# Editing a nanobody against a Micrococcaceae acyl-CoA thioesterase

The target is an acyl-CoA thioesterase from Micrococcaceae.

Target sequence: MPERFEMLIPLRWSDQDVNGHINNARIVTLMEEARVRWLNIKAAADGLDSFRCPKVVASLNVEYKKPVSYEDELKLVLDISRVGNGSFTVRHTGIQEGATVFTGTTVVVPLDPESNRPRKLTAAETAYLARYAETAPVAS

Starting nanobody, numbered sequentially along the chain: EVKLVESGGGLVQPGGSLRLSCAASGSLSGFRIVGWYRQTPGKQRDLVADITSGDSLIYGDSVKGRFTISRDNTKNTVYLQMNSLKPEDTAVYYCYGLTPDYTLYWGQGTQVTVSS

Computed backbone of the complex, before any changes:
Amino acid sequence: MPERFEMLIPLRWSDQDVNGHINNARIVTLMEEARVRWLNIKAAADGLDSFRCPKVVASLNVEYKKPVSYEDELKLVLDISRVGNGSFTVRHTGIQEGATVFTGTTVVVPLDPESNRPRKLTAAETAYLARYAETAPVAS
Amino acid sequence: EVKLVESGGGLVQPGGSLRLSCAASGSLSGFRIVGWYRQTPGKQRDLVADITSGDSLIYGDSVKGRFTISRDNTKNTVYLQMNSLKPEDTAVYYCYGLTPDYTLYWGQGTQVTVSS
């Protein structure tokens, strides 16, 4: 069974729009907060130190399913929808009250810390990400 | 160079309380996230709690309501108040900090043992 990264994300009162819902742009920031806690912190705790290297977002997509309420707990569930040679795609699912309120995908590209250019994933990185994927890594 | 040093661990009876401290040798306010992970023997490290520079708090499910994370930037110290301790809280507790450039610092850990 593929692993998932899950966490409750704190919401700020000040992030509400005039309708009392969490601002759509803020949702993108909440997705980043979850990715950082998984890929930078938890991955290191799991023994994958190489993900300390810089990573950039090449593309991001968000589908807003329902308004995100400040007053309800927001859970983010993250997994991997694709692993390539030099990139991978993180799938985000936002959940309130047992219902999906948003989904999103982020294409992440690791950088070489000395050159600051895109680099290939290491075998260890690919294996780590594969634990969270339902599909096999894409061959080059 | 920043170093993180944990203290306050020890042996405590079930239902007891313990306060962990994590002293930073540099500025604590320079961290984007500071917090605690723990490692139970034979298991991977699990998140206990963390706090952002904007004072947003996250707790692991197993400790929510029993543990409280806080920080004092003037003393460069992060605290973990642990109440209602259970045998399953026995672990090595590691302080960590993440800087805005995504550099991750770990302490060496402090042992907490909950046993009669």

All structures and effects described here come from computational prediction of the binding interface, and none is measured.

## S29L

With S29L, predicted binding is essentially unchanged, and the starting design remains the incumbent. Position 29 lies in the nanobody's CDR1, and neither serine nor leucine makes steady contact with the target, so the added hydrophobic surface apparently has no partner. Elsewhere, nanobody Leu104 loses its backbone hydrogen bond to target Arg52.

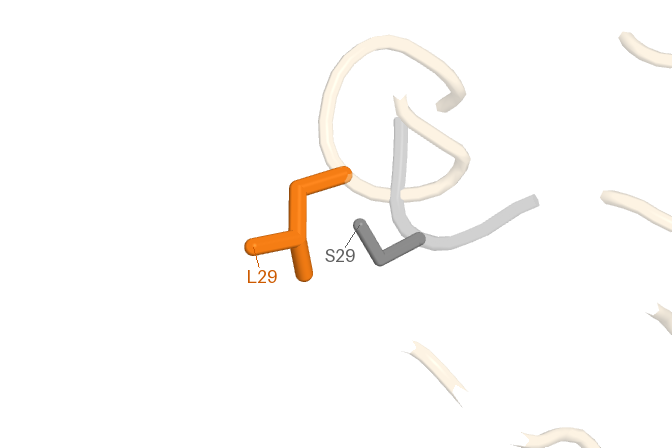
S29L, with the old side chain gray and the new one orange; target residues, blue in the close-ups, are too distant to be drawn here. Each close-up shows one of several predicted models, with close polar atoms joined by dashes; the text counts only contacts that most of the models share.

## I33R

I33R is expected to reduce affinity sharply and is discarded. Ile33, in CDR1, rests against target Arg37, whereas the mutant cannot be placed reliably on the target. A likely reason is that the edit brings a long, positive side chain up against another positive charge.

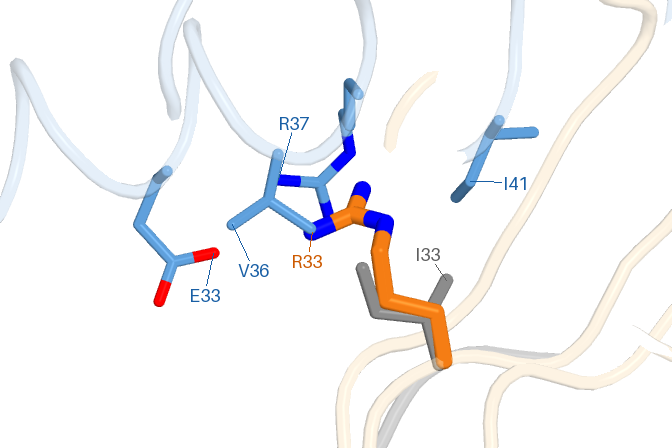
I33R laid onto the incumbent's pose, with target Glu33, Val36, Arg37 and Ile41.

## Y102H

The calculation finds little to choose between Y102H and the incumbent, which stays. In CDR3, Tyr102 hydrogen-bonds to target Glu32 and leans on Val36. Histidine preserves both interactions and adds a backbone hydrogen bond to target Asn40. Nanobody Leu98 also reaches target Val36, Trp106 meets target Ala44, and Leu104 bonds backbone to backbone with target Arg52, all without a net advantage.

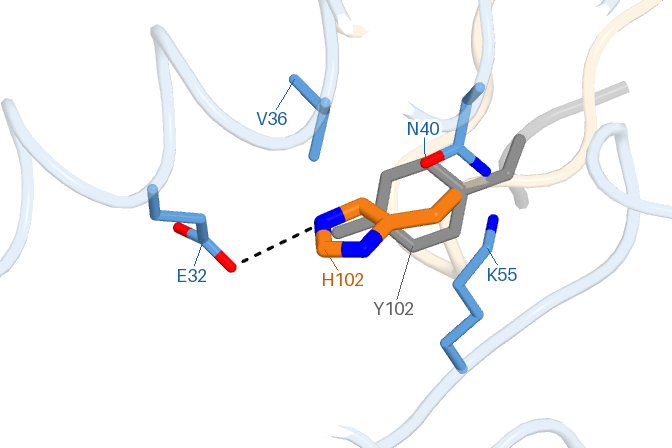
Y102H beside target Glu32, Val36, Asn40 and Lys55.

## I58E

I58E is strongly disfavored by the calculation and is dropped. Ile58, in CDR2, sits among target Met7, Pro10 and Arg37, and with glutamate the binding mode becomes uncertain. Although Arg37 might seem a ready charge partner, methionine and proline offer nonpolar surface, which probably cannot repay the cost of stripping water from a carboxylate.

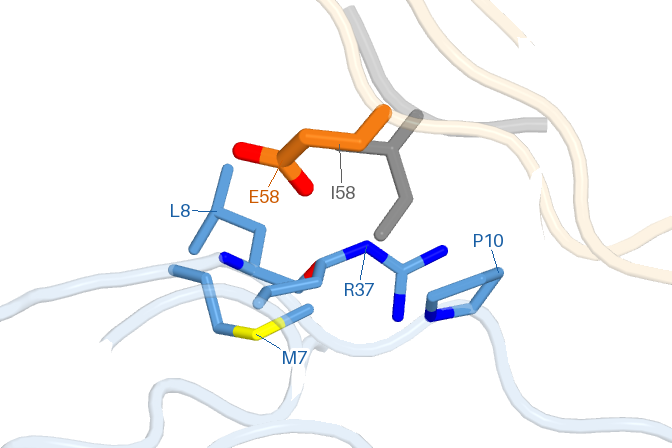
I58E among target Met7, Leu8, Pro10 and Arg37.

## Y96K

Predicted binding is much weaker with Y96K, so the tyrosine stays. Tyr96, at the base of CDR3, lies against target Ile41, and the lysine mutant yields no dependable model of the complex. A flexible chain with a charged tip is presumably a poor substitute for an aromatic ring on this hydrophobic surface.

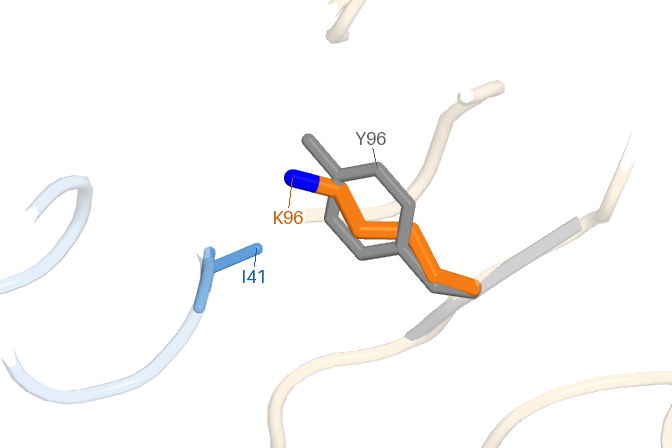
Y96K laid onto the incumbent's pose, next to target Ile41.

## I58R

I58R comes out far behind in the prediction and is set aside. The isoleucine's contacts with target Met7, Pro10 and Arg37 again give way to an uncertain placement. Repulsion from Arg37 may contribute, but since glutamate also fares badly, the simpler inference is that this site resists long, charged side chains of either sign.

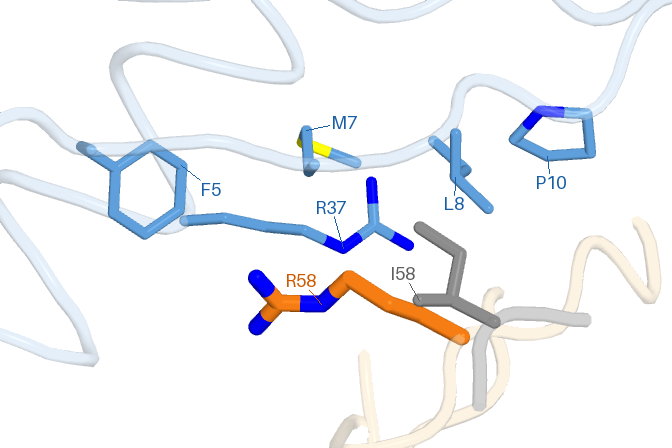
I58R among target Phe5, Met7, Leu8, Pro10 and Arg37.

## I33E + D50S

Together, I33E + D50S are predicted to diminish binding greatly, and neither is kept. In the incumbent, both positions engage target Arg37, Ile33 by packing and Asp50, in CDR2, by a salt bridge. The mutant has no well-defined binding mode, so nothing suggests that the new glutamate takes over the aspartate's role. Either edit, or both, could be responsible.

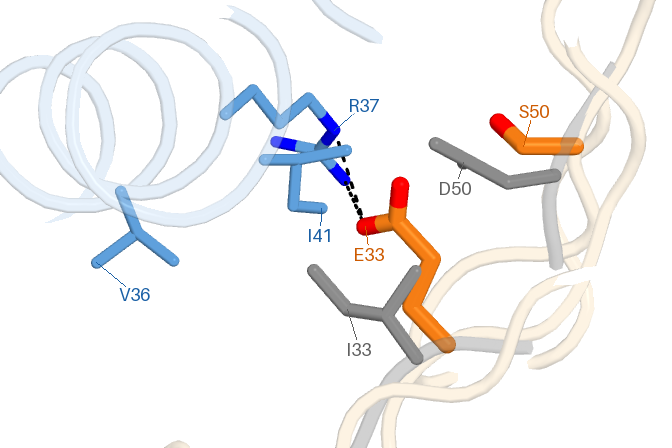
I33E + D50S near target Val36, Arg37 and Ile41.

## Y102N

Y102N is expected to enhance affinity, and this mutant becomes the incumbent. Asparagine gives up the tyrosine's contacts with target Glu32 and Val36, while its backbone hydrogen-bonds to target Asn40. Nanobody Leu98 gains contact with target Val36, and Leu104 pairs its backbone with that of target Arg52. Histidine shows these same gains without benefit, so they cannot fully explain the result. A smaller side chain may simply let CDR3 settle more comfortably.

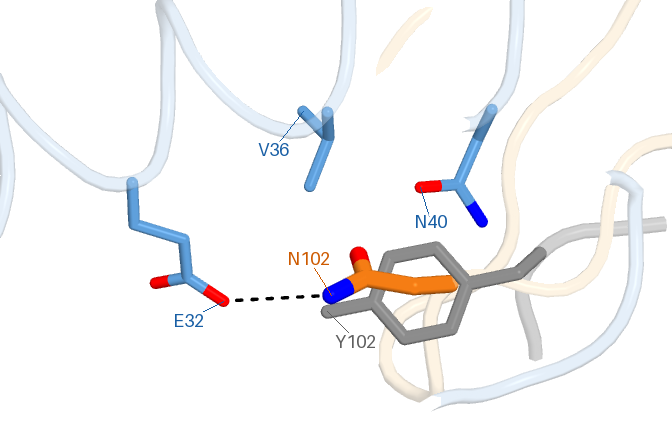
Y102N beside target Glu32, Val36 and Asn40.

## R32T + L104N

The calculation heavily disfavors R32T + L104N, leaving the incumbent in place. Arg32, in CDR1, forms a salt bridge with target Glu32. Leu104, in CDR3, lies against target Ile41 and Arg52 and shares a backbone hydrogen bond with the latter. The mutant cannot be positioned with any certainty. It removes both a charge and a hydrophobic contact, and their costs cannot be separated.

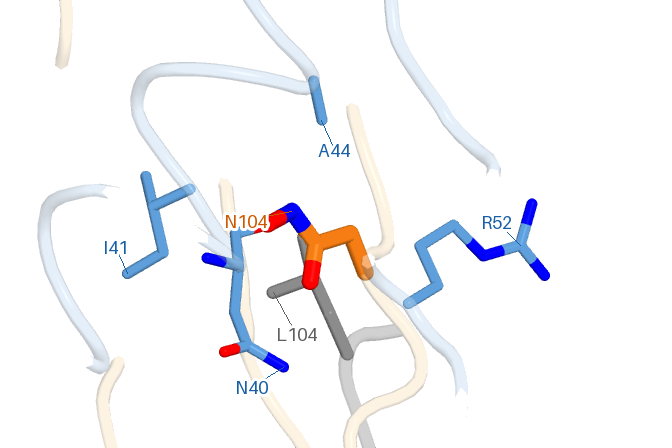
L104N, one edit of the pair, with target Asn40, Ile41, Ala44 and Arg52.

## T103L

Predicted binding is stronger with T103L, which is carried forward alongside Y102N. Thr103, in CDR3, only grazes target Arg52 and Pro54, whereas leucine settles against Cys53 between them. Cysteine is fairly hydrophobic, so a less polar neighbor plausibly suits this target loop.

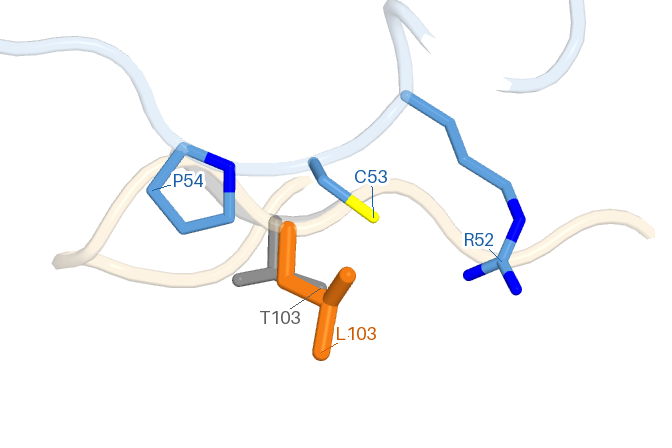
T103L facing target Arg52, Cys53 and Pro54.

## I33L + L103N

I33L + L103N falls well behind the incumbent in the prediction and is discarded. Leu33 still touches target Arg37, as isoleucine does. At position 103, asparagine trades the contact with target Cys53 for one with Pro54, and nanobody Trp106 loses touch with target Ala44. The altered branching at 33 or the polar amide at 103 could be to blame, but these modest contact changes do not explain so large a decline.

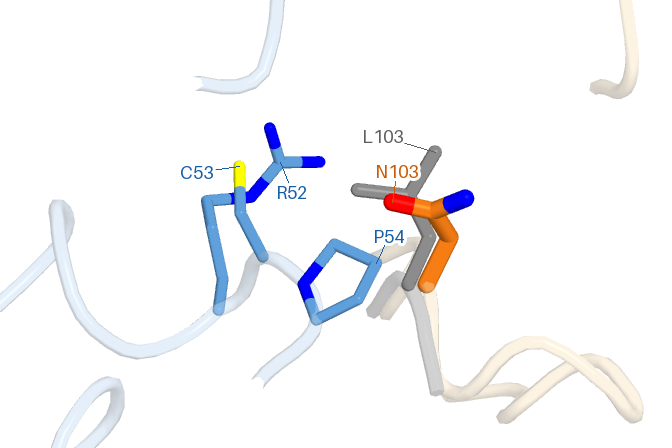
L103N, one edit of the pair, facing target Arg52, Cys53 and Pro54.

## R32Y

R32Y is predicted to diminish binding substantially, so the arginine is retained. Tyrosine cannot form the salt bridge to target Glu32 and merely brushes Glu33 and Val36. Nanobody Ile58, Leu98 and Asn102 also lose their links to target Pro10, Val36 and Asn40, respectively, despite new contacts elsewhere with target Arg37, Lys42 and Glu73. A rigid, neutral ring may suit this acidic edge less well than a flexible cation.

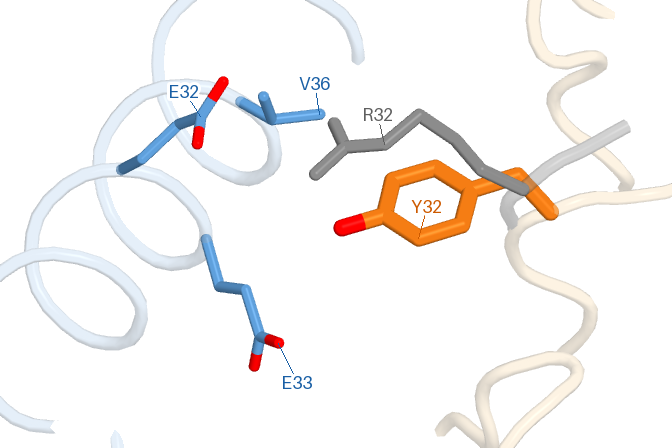
R32Y beside target Glu32, Glu33 and Val36.

## I58A + L103A

I58A + L103A is favored by the calculation and becomes the incumbent, with Asn102 retained. Ala58 touches target Met7 and Arg37, where the previous incumbent's isoleucine touches Pro10 and Arg37. Ala103 gives up target Cys53 and only skims Arg52. In the nanobody's framework, Tyr37 gains contact with target Lys42, and the Arg45 backbone hydrogen-bonds to that lysine.

Meanwhile, nanobody Arg32 exchanges its salt bridge with target Glu32 for contact with Val36, Leu98 leaves Val36, and Asn102 loses its backbone bond to target Asn40. The salt bridge is thus dispensable in this setting. Smaller side chains may let the nanobody reseat itself, though neither edit can be credited alone.

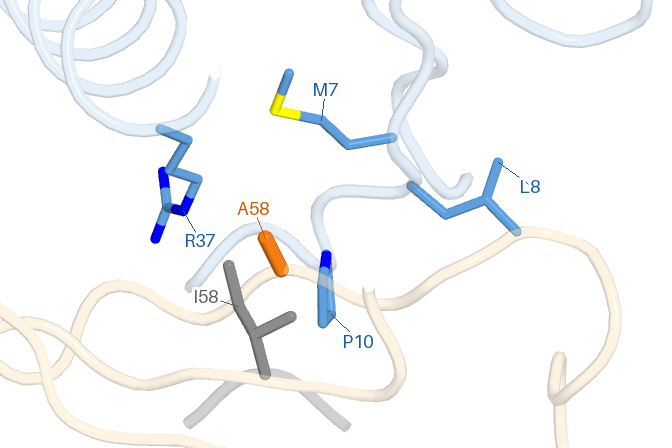
I58A, one edit of the pair, among target Met7, Leu8, Pro10 and Arg37.

## G54K

G54K leaves expected affinity about level and is not adopted. The backbone of Gly54, in CDR2, hydrogen-bonds to target Arg12, while lysine has only marginal contact with that residue. Nanobody Tyr37 gains a hydrogen bond to the backbone of target Lys42. The new charge probably stays exposed to solvent, where it costs little.

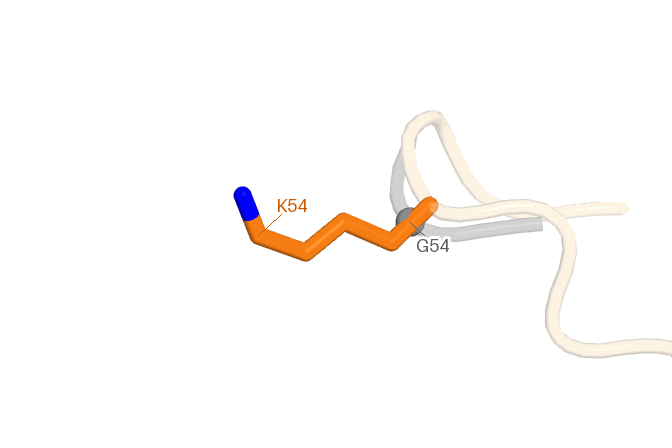
G54K, with no target residue near enough to be drawn.

## L57I

The prediction puts L57I on a par with the incumbent, which stands. Leucine and isoleucine at this CDR2 position both rest on target Pro10, suggesting that the proline ring accepts either branching pattern. The bond from nanobody Tyr37 to the backbone of target Lys42 appears again, with no evident benefit.

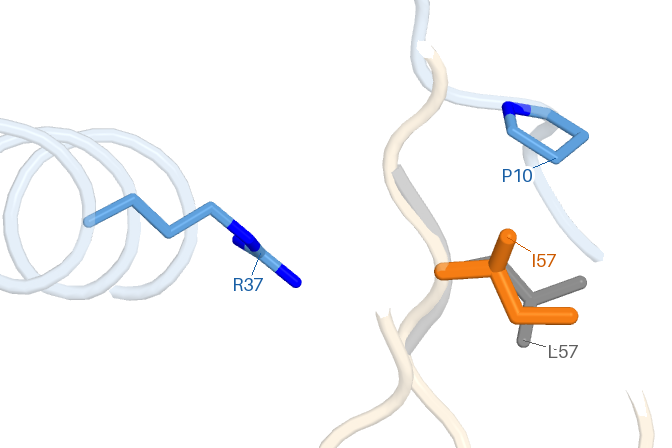
L57I beside target Pro10 and Arg37.

## L104P

With L104P, predicted binding is far weaker, and the leucine is kept. Proline still touches target Arg52 but loses Ile41, and its ring may also distort CDR3. Nanobody Arg32, Ile33 and Tyr37 lose their respective contacts with target Val36, Ile41 and Ala45. New contacts from nanobody Gln44 to target Lys42 and Asp46, and from Trp106 to target Ile41, do not compensate. Hydrophobic cover over Ile41 from position 104 appears to matter.

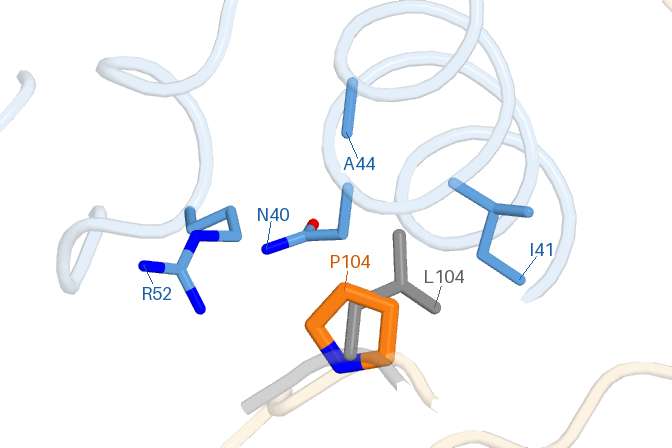
L104P among target Asn40, Ile41, Ala44 and Arg52.

## Y59I

Y59I makes no appreciable difference to predicted binding, so the incumbent is unchanged. At this CDR2 position, both residues lie on target Pro10 and form a backbone-to-backbone hydrogen bond with target Leu8. Neither interaction seems to need an aromatic ring. Nanobody Tyr37 again bonds to the backbone of target Lys42, and Trp106 gains contact with target Ile41.

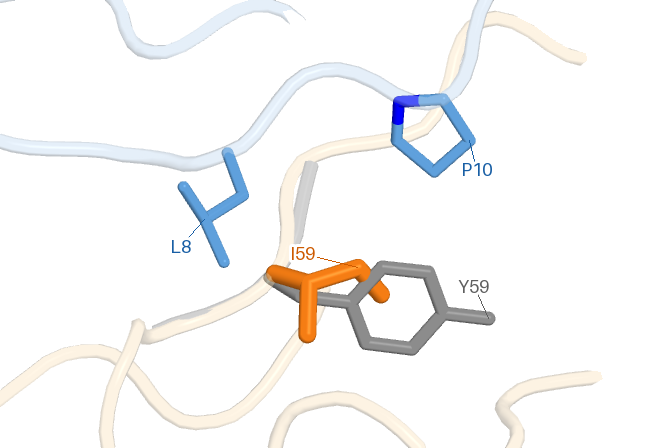
Y59I beside target Leu8 and Pro10.

## The resulting design

The best design overall carries I58A + Y102N + T103A relative to the start. It comes out far ahead of the starting nanobody in the prediction, and its interface is modelled with confidence.

Final sequence: EVKLVESGGGLVQPGGSLRLSCAASGSLSGFRIVGWYRQTPGKQRDLVADITSGDSLAYGDSVKGRFTISRDNTKNTVYLQMNSLKPEDTAVYYCYGLTPDNALYWGQGTQVTVSS

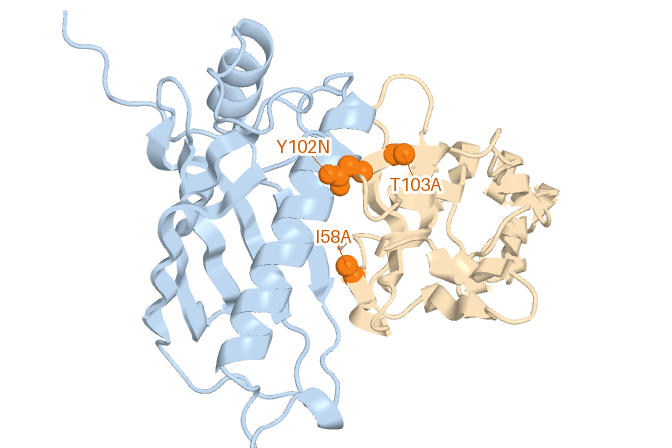
The whole final complex, with the target pale blue, the nanobody pale orange and the side chains that differ from the start as orange spheres.

## What this target wants from a binder

The predictions favor a hydrophobic cover for the target helix bearing Ile41 and Ala45. Nanobody Ile33, Tyr37, Tyr96, Leu98 and Leu104 surround Ile41, while Tyr37, Arg45 and Trp106 meet Ala45. Positions 33, 96 and 104 are best left as they are, since every mutant altering one of them is strongly disfavored, although some carry a second edit.

Charge pairs flank this core, joining nanobody Asp50 to target Arg37, Asp46 to target Lys42, and Lys64 to target Glu73, though none is tested in isolation. Nanobody Ser56 adds hydrogen bonds to target Arg26 and Glu33. At position 32, the calculation prefers arginine to tyrosine, even though the final design lacks its salt bridge.

Beside target Met7 and Arg37, position 58 favors an uncharged, nonpolar residue. Alanine there and at 103 is favored as a pair, and leucine at 103 is preferred to threonine. Position 102 favors the compact, polar asparagine, which in the final model hydrogen-bonds to target Asn40 and, through its backbone, to Arg52. Positions 57 and 59 accept isoleucine against target Pro10, and the edits at 29 and 54 change little.

The predictions chiefly warn against arginine at 33, lysine at 96, a long side chain of either charge at 58, and proline at 104.